Scientist: The target is an NADH:ubiquinone oxidoreductase intermediate-associated protein 30 domain-containing protein from bacteria.

Target sequence: MNKLNILFVLISIFMNGQSIDIINPENGVGVKNWSIINDDVMGGVSSSSISINNENNIVFSGFLSLKYNGGFASSRLNYSEKTLLGVKSFKIKFRGDGNTYKLRLRQNNRRASYSYNFKSLRGRWIEKTILINDFKPTWRGNTYINYPELQIEKINTIGLQISDKQEGEFKLELKYLKALY

Starting minibinder sequence: EEEPGDAPLLDASIELAYLENDAESTGDARAGARQLRETFEADYEDLVRGITERQRRRLDRAYERQLRRIERQ

The predicted pose of the binder on its target:
């Protein structure tokens, strides 16, 4: 490795030592490979979509219906990069409609899922730092006896969910989600 | 049986939806069906914790529907 290559490696390490983009449409990160997962499994009729608007924000939007014992909408980004080792927190910047949304993390192997609830204020941009330890198991808040501890380096999906027992249109804009070391 | 609402069934159904989505991502319908079955059975006691027998039967029917859907493709 020549001196120039060593310098680029050192610069990359130094520049990446504080944060990386997980979702950031301004930088083309996290804009593809979203999957929609709604309440149709139980016969519900809620709908949702992921799009990018003119301000380069991810837009999670749709319609919640409580009919047929439904009431949730979600989308998830399949995360293929293994850059999360050592991450201490996430920083999220969002603008919503007053609803509470969930940021979901899933690990492979045991279907372990963790979430953080964040409340939006209609029309206001909010930036929030979420510690890894602030995530809770998503299944009813209860811990299974052998429920795995959250190992951030094993996360393979990151998702957005609404299940706040509301009916009607919902809209959440996400400017970025960054992981901080 | 009387219950305060359907929130526990909704939570269980969310987990089933994510299990089904994982099974679909295998690219092999028979392998996906096996994965859904094995994971659902391993988590069953936790999935049905706190729901009524009526709600449990609804969850089981949803599970069987999704298993058949994966087996078809």
């Amino acid at each position: 490795m020549n001196k120039l290559n060593i310098l680029f490696v050192l610069i990359s390490i130094f520049m990446n030592g504080q944060s990386i983009d997980i979702i950031n449409p301004e930088n083309g990160v996290g804009v593809k490979n979203w999957s929609i997962i709604n309440d149709d499994v139980m016969g519900g009729v809620s709908s949702s979509s992921i799009s990018i608007n003119n301000e380069n924000n991810i837009v999670f939007s749709g319609f919640l219906s409580l009919k047929y014992n439904g009431g949730f909408a979600s989308s998830r980004l399949n995360y293929s990069e293994k850059t999360l080792l050592g991450v201490k927190s996430f920083k999220i910047k969002f603008r919503g409609d007053g609803n509470t949304y969930k940021l979901r993390l899933r690990q492979n192997n045991r279907r372990a899922s963790y979430s953080y609830n964040f409340k939006s204020l209609r029309g206001r941009w909010i930036e929030k730092t979420i510690l890894i330890n602030d995530f809770k198991p998503t299944w009813r808040g209860n811990t299974y006896i052998n429920y795995p501890e959250l190992q951030i380096e094993k996360i393979n999906t990151i998702g957005l969910q609404i299940s706040d027992k509301q009916e009607g249109e919902f809209k959440l804009e996400l400017k970025y989600l960054k992981a901080l070391y | 049986e009387e219950e305060p609402g359907d929130a526990p069934l909704l939570d269980a159904s969310i987990e089933l939806a994510y299990l089904e989505n994982d099974a679909e991502s295998t690219g092999d319908a028979r392998a996906g069906a096996r994965q859904l079955r094995e994971t659902f059975e391993a988590d069953y006691e936790d999935l049905v914790r706190g729901i009524t027998e009526r709600q449990r039967r609804r969850l089981d029917r949803a599970y069987e529907r999704q298993l058949r859907r994966i087996e078809r493709q």

Every structure and change in binding here is predicted, not measured.

What does D43Y, in the binder's second helix, do?

Colleague: It is predicted to destabilize the complex severely. Asp43 only grazes the target's Arg111, yet with tyrosine the binder cannot be placed reliably. Losing a negative charge near that arginine may matter, or the ring may not fit. The starting design remains the parent, the best so far against which each variant is compared.

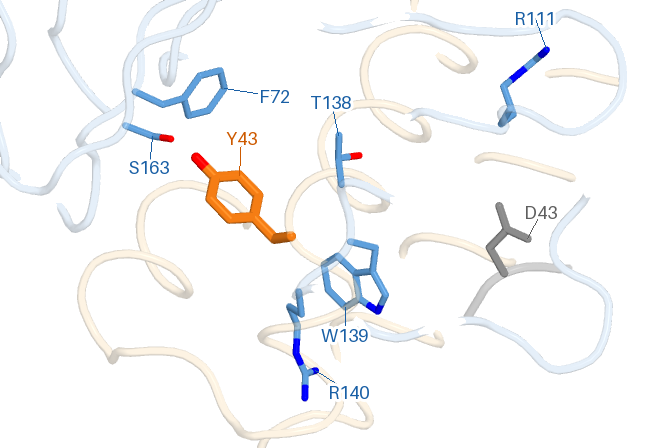
D43Y is overlaid on the parent's pose near target Arg111 and Trp139, with the old side chain gray, the new one orange and target residues blue. These views use one predicted model apiece and draw its polar contacts as dashes; the text goes by what most predictions agree on, which may be fewer bonds.

Scientist: What about I14R, in the first helix?

Colleague: That swap is predicted to be very harmful. Ile14 rests against the target's Phe72 and Gln161, while the arginine variant has no dependable bound structure. A long, charged side chain is probably a poor replacement for a hydrophobic one beside an aromatic ring. Ile14 stays.

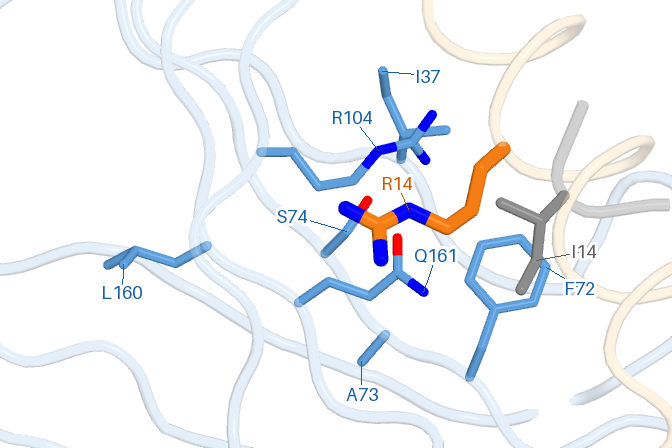
I14R is overlaid on the parent's pose beside target Phe72, Arg104 and Gln161.

Scientist: How does R65I fare in the third helix?

Colleague: The prediction is a much less stable complex, so Arg65 is kept. It lightly touches the target's Val41, Met42 and Gly43, and with isoleucine the binding arrangement becomes uncertain. Despite those hydrophobic neighbors, the position may need arginine's reach or its ability to donate hydrogen bonds.

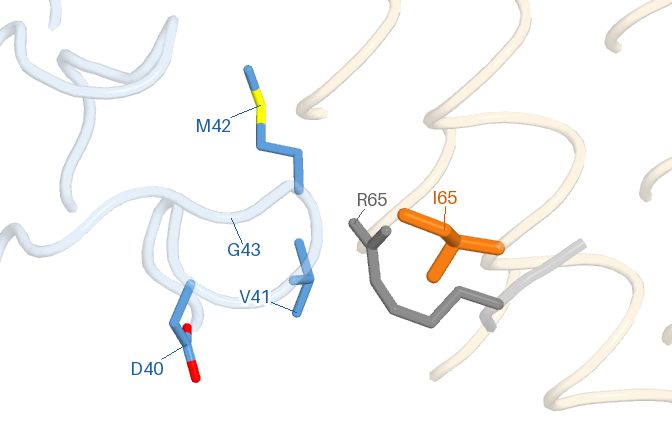
R65I is shown with target Asp40, Val41, Met42 and Gly43.

Scientist: And G50Q, in the loop after the second helix?

Colleague: It is predicted to be harmful and is dropped. Gly50 has no consistent contact with the target, so the contacts don't explain why the variant lacks a reliable pose. Glycine can adopt backbone angles that other residues resist, which this loop may require.

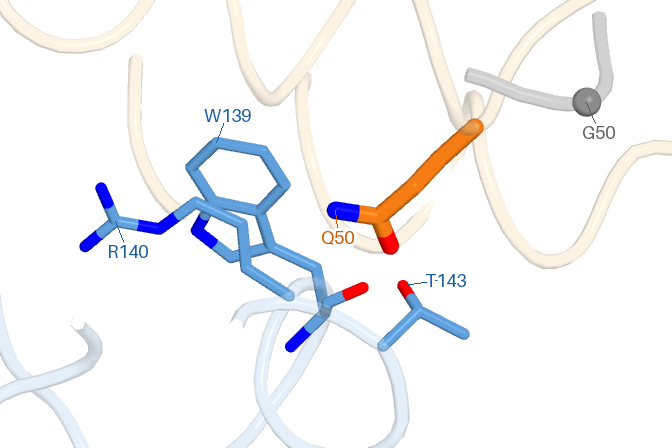
G50Q is shown near target Trp139, Arg140 and Thr143.

Scientist: What happens with D46L, in the second helix?

Colleague: Leucine is predicted to destabilize the complex greatly. Asp46 lies against the target's Tyr144, but no trustworthy placement emerges for the variant. A polar side chain may suit this spot better, even beside an aromatic ring. The parent is unchanged.

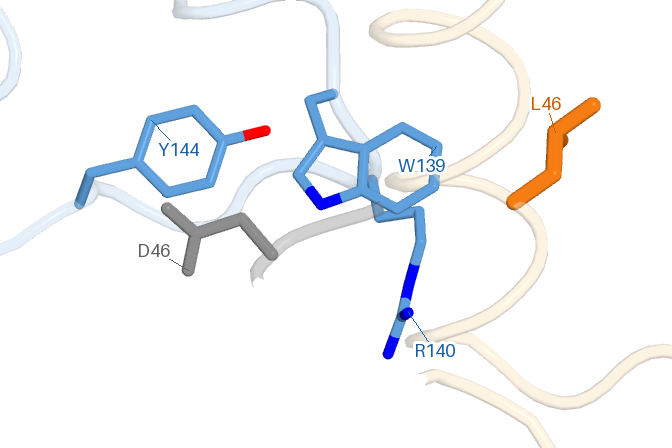
D46L is overlaid on the parent's pose near target Trp139, Arg140 and Tyr144.

Scientist: What does L16V do in the first helix?

Colleague: It is predicted to stabilize the complex, and this variant becomes the parent. Leu16 sits against the target's Val41, whereas the shorter valine only brushes it. The position stays hydrophobic, but a lighter contact doesn't explain the gain.

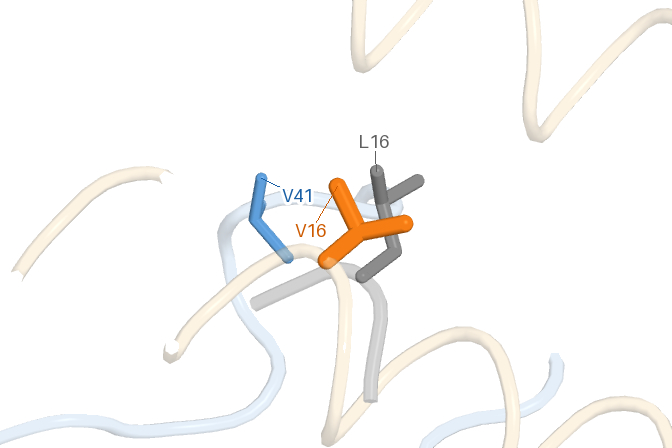
L16V is shown beside target Val41.

Scientist: With Val16 in place, how does I14R fare?

Colleague: Again it is predicted to be very harmful, and it is set aside. Ile14 still leans on the target's Phe72 in this parent, and arginine again leaves the pose unresolved. The same result in two backgrounds suggests that this hydrophobic contact matters.

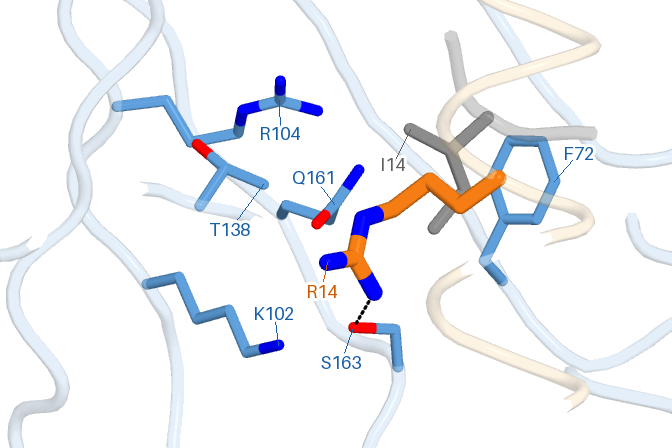
I14R is shown with target Phe72, Lys102, Arg104 and Gln161.

Scientist: What about I14Q together with the loop swap R49D?

Colleague: The pair is predicted to destabilize the complex sharply, so neither is kept. In the parent, Ile14 meets target Phe72, and Arg49 makes a backbone hydrogen bond with target Arg140. The variant has no credible bound arrangement. Glutamine may be too polar for position 14, and aspartate reverses a charge in the loop, but their effects can't be separated.

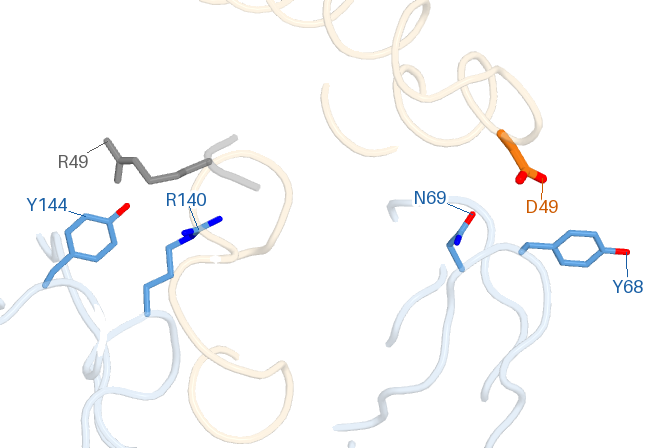
R49D is overlaid on the parent's pose near target Tyr68, Asn69, Arg140 and Tyr144.

Scientist: And L19A with N21D, both in the first helix?

Colleague: Together they are predicted to be very harmful, and the parent stands. Leu19 just reaches the target's Arg106, while Asn21 lies against target Ile37 and Arg76 and hydrogen bonds to that arginine. With both swaps, the binder's placement is uncertain. Aspartate might seem a natural partner for arginine, but burying its charge beside Ile37 could be costly. Alanine also removes hydrophobic bulk, so either swap could be responsible.

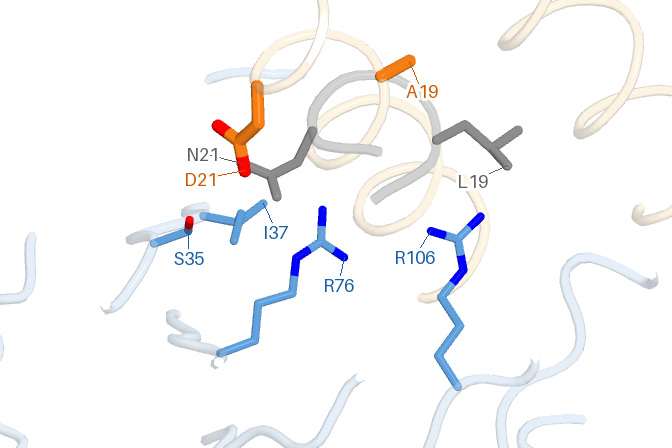
L19A and N21D are shown with target Ser35, Ile37, Arg76 and Arg106.

Scientist: Farther along that helix, what does S25Q do?

Colleague: This swap is predicted to be helpful and joins Val16 in the parent. Ser25 hardly touches the target's Arg76, whereas Gln25 hydrogen bonds to target Ser35 and Asn78. The longer amide seems to span a gap to the target's strands that serine cannot. The binder's Asp22 also gains a hydrogen bond to the backbone of target Asn109, and binder Gln35 gains one to the same residue.

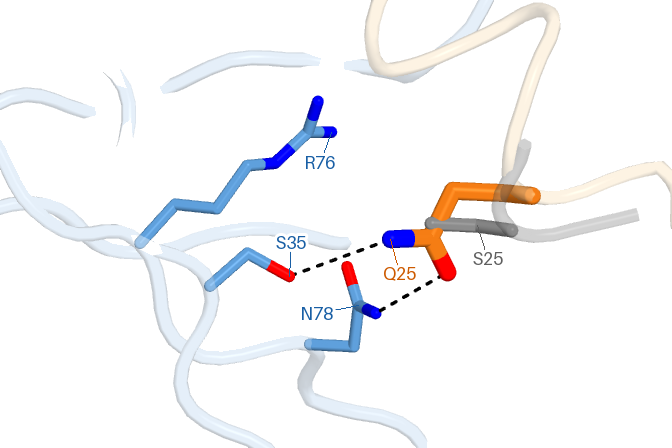
S25Q is shown with target Ser35, Arg76 and Asn78.

Scientist: How about L10K, early in the first helix?

Colleague: Lysine there is predicted to destabilize the complex badly, so Leu10 stays. Leucine nestles against the target's Gly71 and Phe72, while lysine only skims target Met42, Asn69 and Gly70. Elsewhere, binder Asp22 loses its contacts with target Asn108 and Asn109, and binder Arg58 loses its hydrogen bond to target Asn69. A new salt bridge from binder Glu2 to target Lys165 apparently cannot compensate. Once more, a charge seems unwelcome beside Phe72.

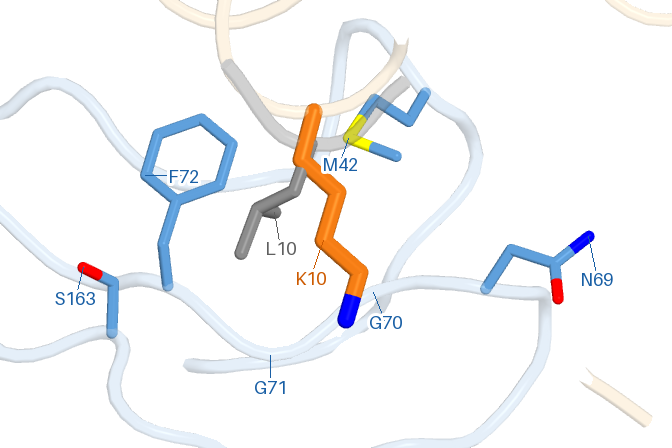
L10K is shown with target Met42, Asn69, Gly70, Gly71 and Phe72.

Scientist: What happens with V16L, which restores the starting residue?

Colleague: It is predicted to stabilize the complex, so the parent now carries Leu16 and Gln25. Val16 has no persistent target contact by this point, and leucine regains the packing against target Val41, though binder Arg58 loses a hydrogen bond to the backbone of target Tyr68. The opposite swap was favored before Gln25 arrived, so the preference may depend on the surrounding sequence. The contacts don't explain the reversal.

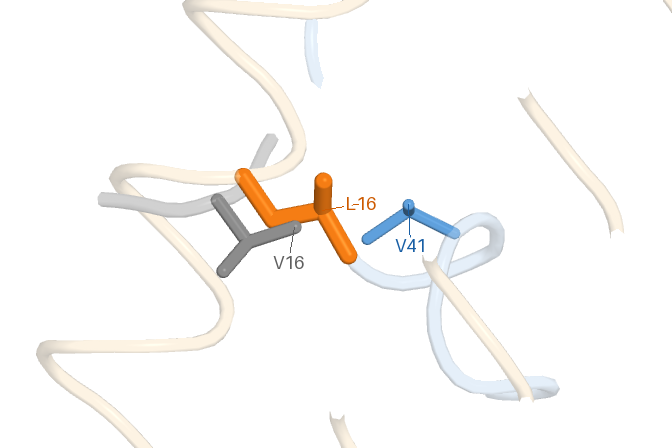
V16L is shown beside target Val41.

Scientist: What about L9F, in the first helix?

Colleague: That is predicted to be harmless, with no real gain, and the parent keeps Leu9. Leucine grazes the target's Met42, and phenylalanine settles against it more fully. Aromatic rings often pair well with methionine, but that contact alone appears insufficient here.

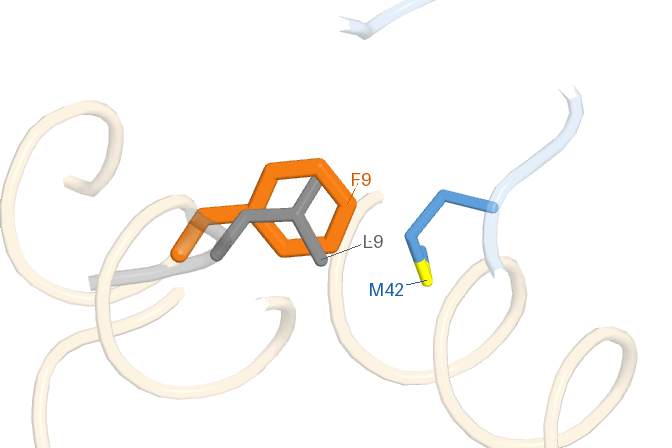
L9F is shown beside target Met42.

Scientist: And A17L, in the middle of that helix?

Colleague: A large destabilization is predicted, so Ala17 remains. Its methyl group tucks against the target's Val41 and Phe72, and with leucine no convincing pose is found. The space probably fits a small side chain, with a larger one pushing the helix away.

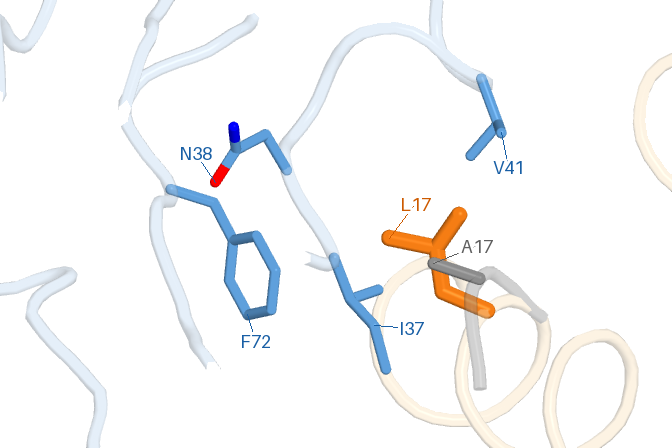
A17L is shown with target Ile37, Asn38, Val41 and Phe72.

Scientist: What if L9F comes with E20V, also in the first helix?

Colleague: The combination is predicted to be helpful, and both swaps enter the parent. Where Leu9 only brushed target Met42, Phe9 lies against Met42 and Asn69. Glu20 had no lasting contact, but Val20 meets target Val41. The binder also gains a salt bridge from Glu2 to target Lys165, and its Leu59 packs against Met42. Since L9F alone changed little, E20V seems to make the difference, perhaps by giving Val41 another hydrophobic partner. Whether it needs Phe9 is untested.

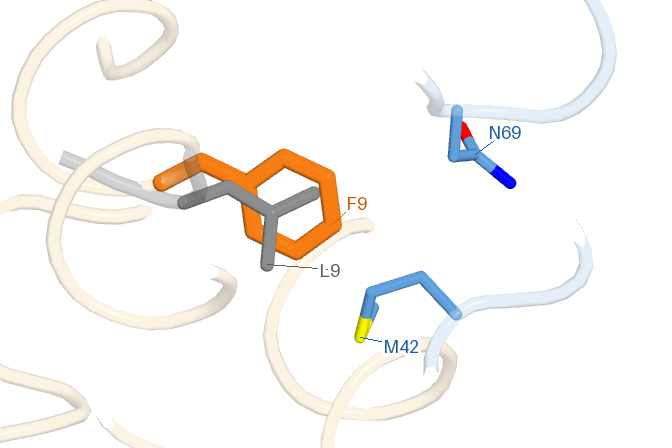
L9F is shown with target Met42 and Asn69.

Scientist: How does Y18Q fare in the same helix?

Colleague: It is predicted to leave stability about the same, so the parent retains Tyr18. The tyrosine contacts the target's Ile37, Arg76, Arg104 and Arg106 and hydrogen bonds to its Ser74. Glutamine keeps the Arg106 contact and hydrogen bonds to Arg76, while binder Ile14 picks up target Gln161. Those interactions may offset the loss of the ring.

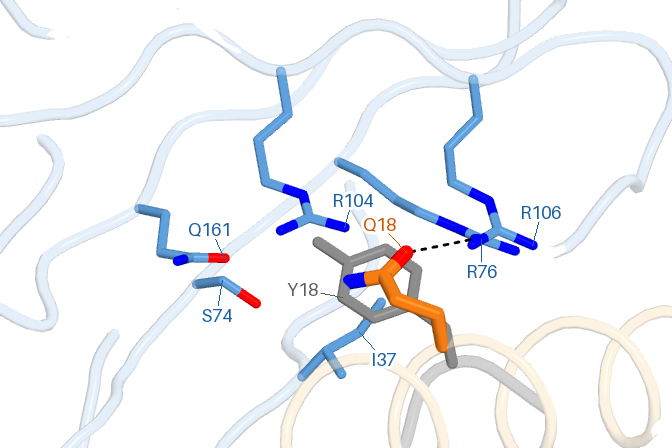
Y18Q is shown with target Ile37, Ser74, Arg76, Arg104 and Arg106.

Scientist: And Y18Q together with its neighbor A17I?

Colleague: That variant is predicted to be very harmful and is not adopted. Ile17 keeps alanine's contacts with target Val41 and Phe72 and adds Ile37. Gln18 hydrogen bonds to target Arg76 and touches Arg104 and Arg106, without tyrosine's Ile37 and Ser74 contacts. Meanwhile, binder Leu16 loses target Val41, and binder Asn21 and Gln25 lose their hydrogen bonds to target Arg76 and Ser35, respectively. Because Y18Q alone was tolerated, A17I is the likely cause. As with leucine there, extra bulk may displace the helix.

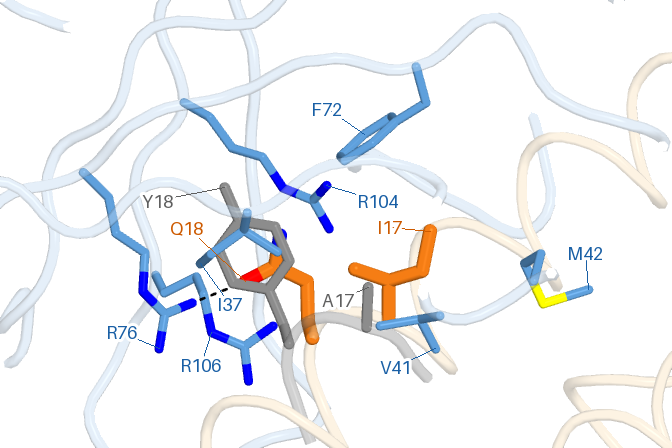
A17I and Y18Q are shown with target Ile37, Val41, Phe72, Arg76 and Arg106.

Scientist: Which design is best overall?

Colleague: The one carrying L9F, E20V and S25Q, with leucine back at position 16. It is predicted to form a far more stable complex than the starting design, and its interface is modelled with confidence.

Final sequence: EEEPGDAPFLDASIELAYLVNDAEQTGDARAGARQLRETFEADYEDLVRGITERQRRRLDRAYERQLRRIERQ

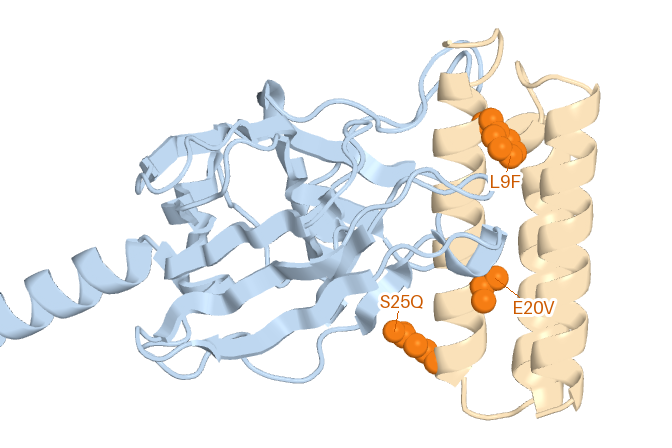
The whole final complex is shown with the target pale blue, the binder pale orange and the side chains changed by L9F, E20V and S25Q as orange spheres.

Scientist: So what does this target want from a binder?

Colleague: The predictions favor a first helix that covers the target's Val41, Met42 and Phe72 with hydrophobic side chains: Leu10, Ile14, a small Ala17, and Val20 alongside Phe9. Position 16 takes leucine or valine, depending on context.

The same helix meets the target's strands with polar groups. Binder Glu15 and Asp22 form modelled salt bridges with the target's cluster of Arg76, Arg104 and Arg106, though neither was varied. Binder Asn21 hydrogen bonds to Arg76, and a long amide at position 25 reaches target Ser35 and Asn78. Position 18 accepts tyrosine or glutamine.

Elsewhere in the binder, the predictions favor keeping Gly50 in the loop, Asp43 paired with target Arg111, Asp46 beside target Trp139, and Arg65 hydrogen bonded to the backbone of target Val41. They argue against positive charge at positions 10 and 14, bulk at 17, and trading the charged residues at 43, 46 and 65 for aromatic or hydrophobic ones, even where their contacts look slight.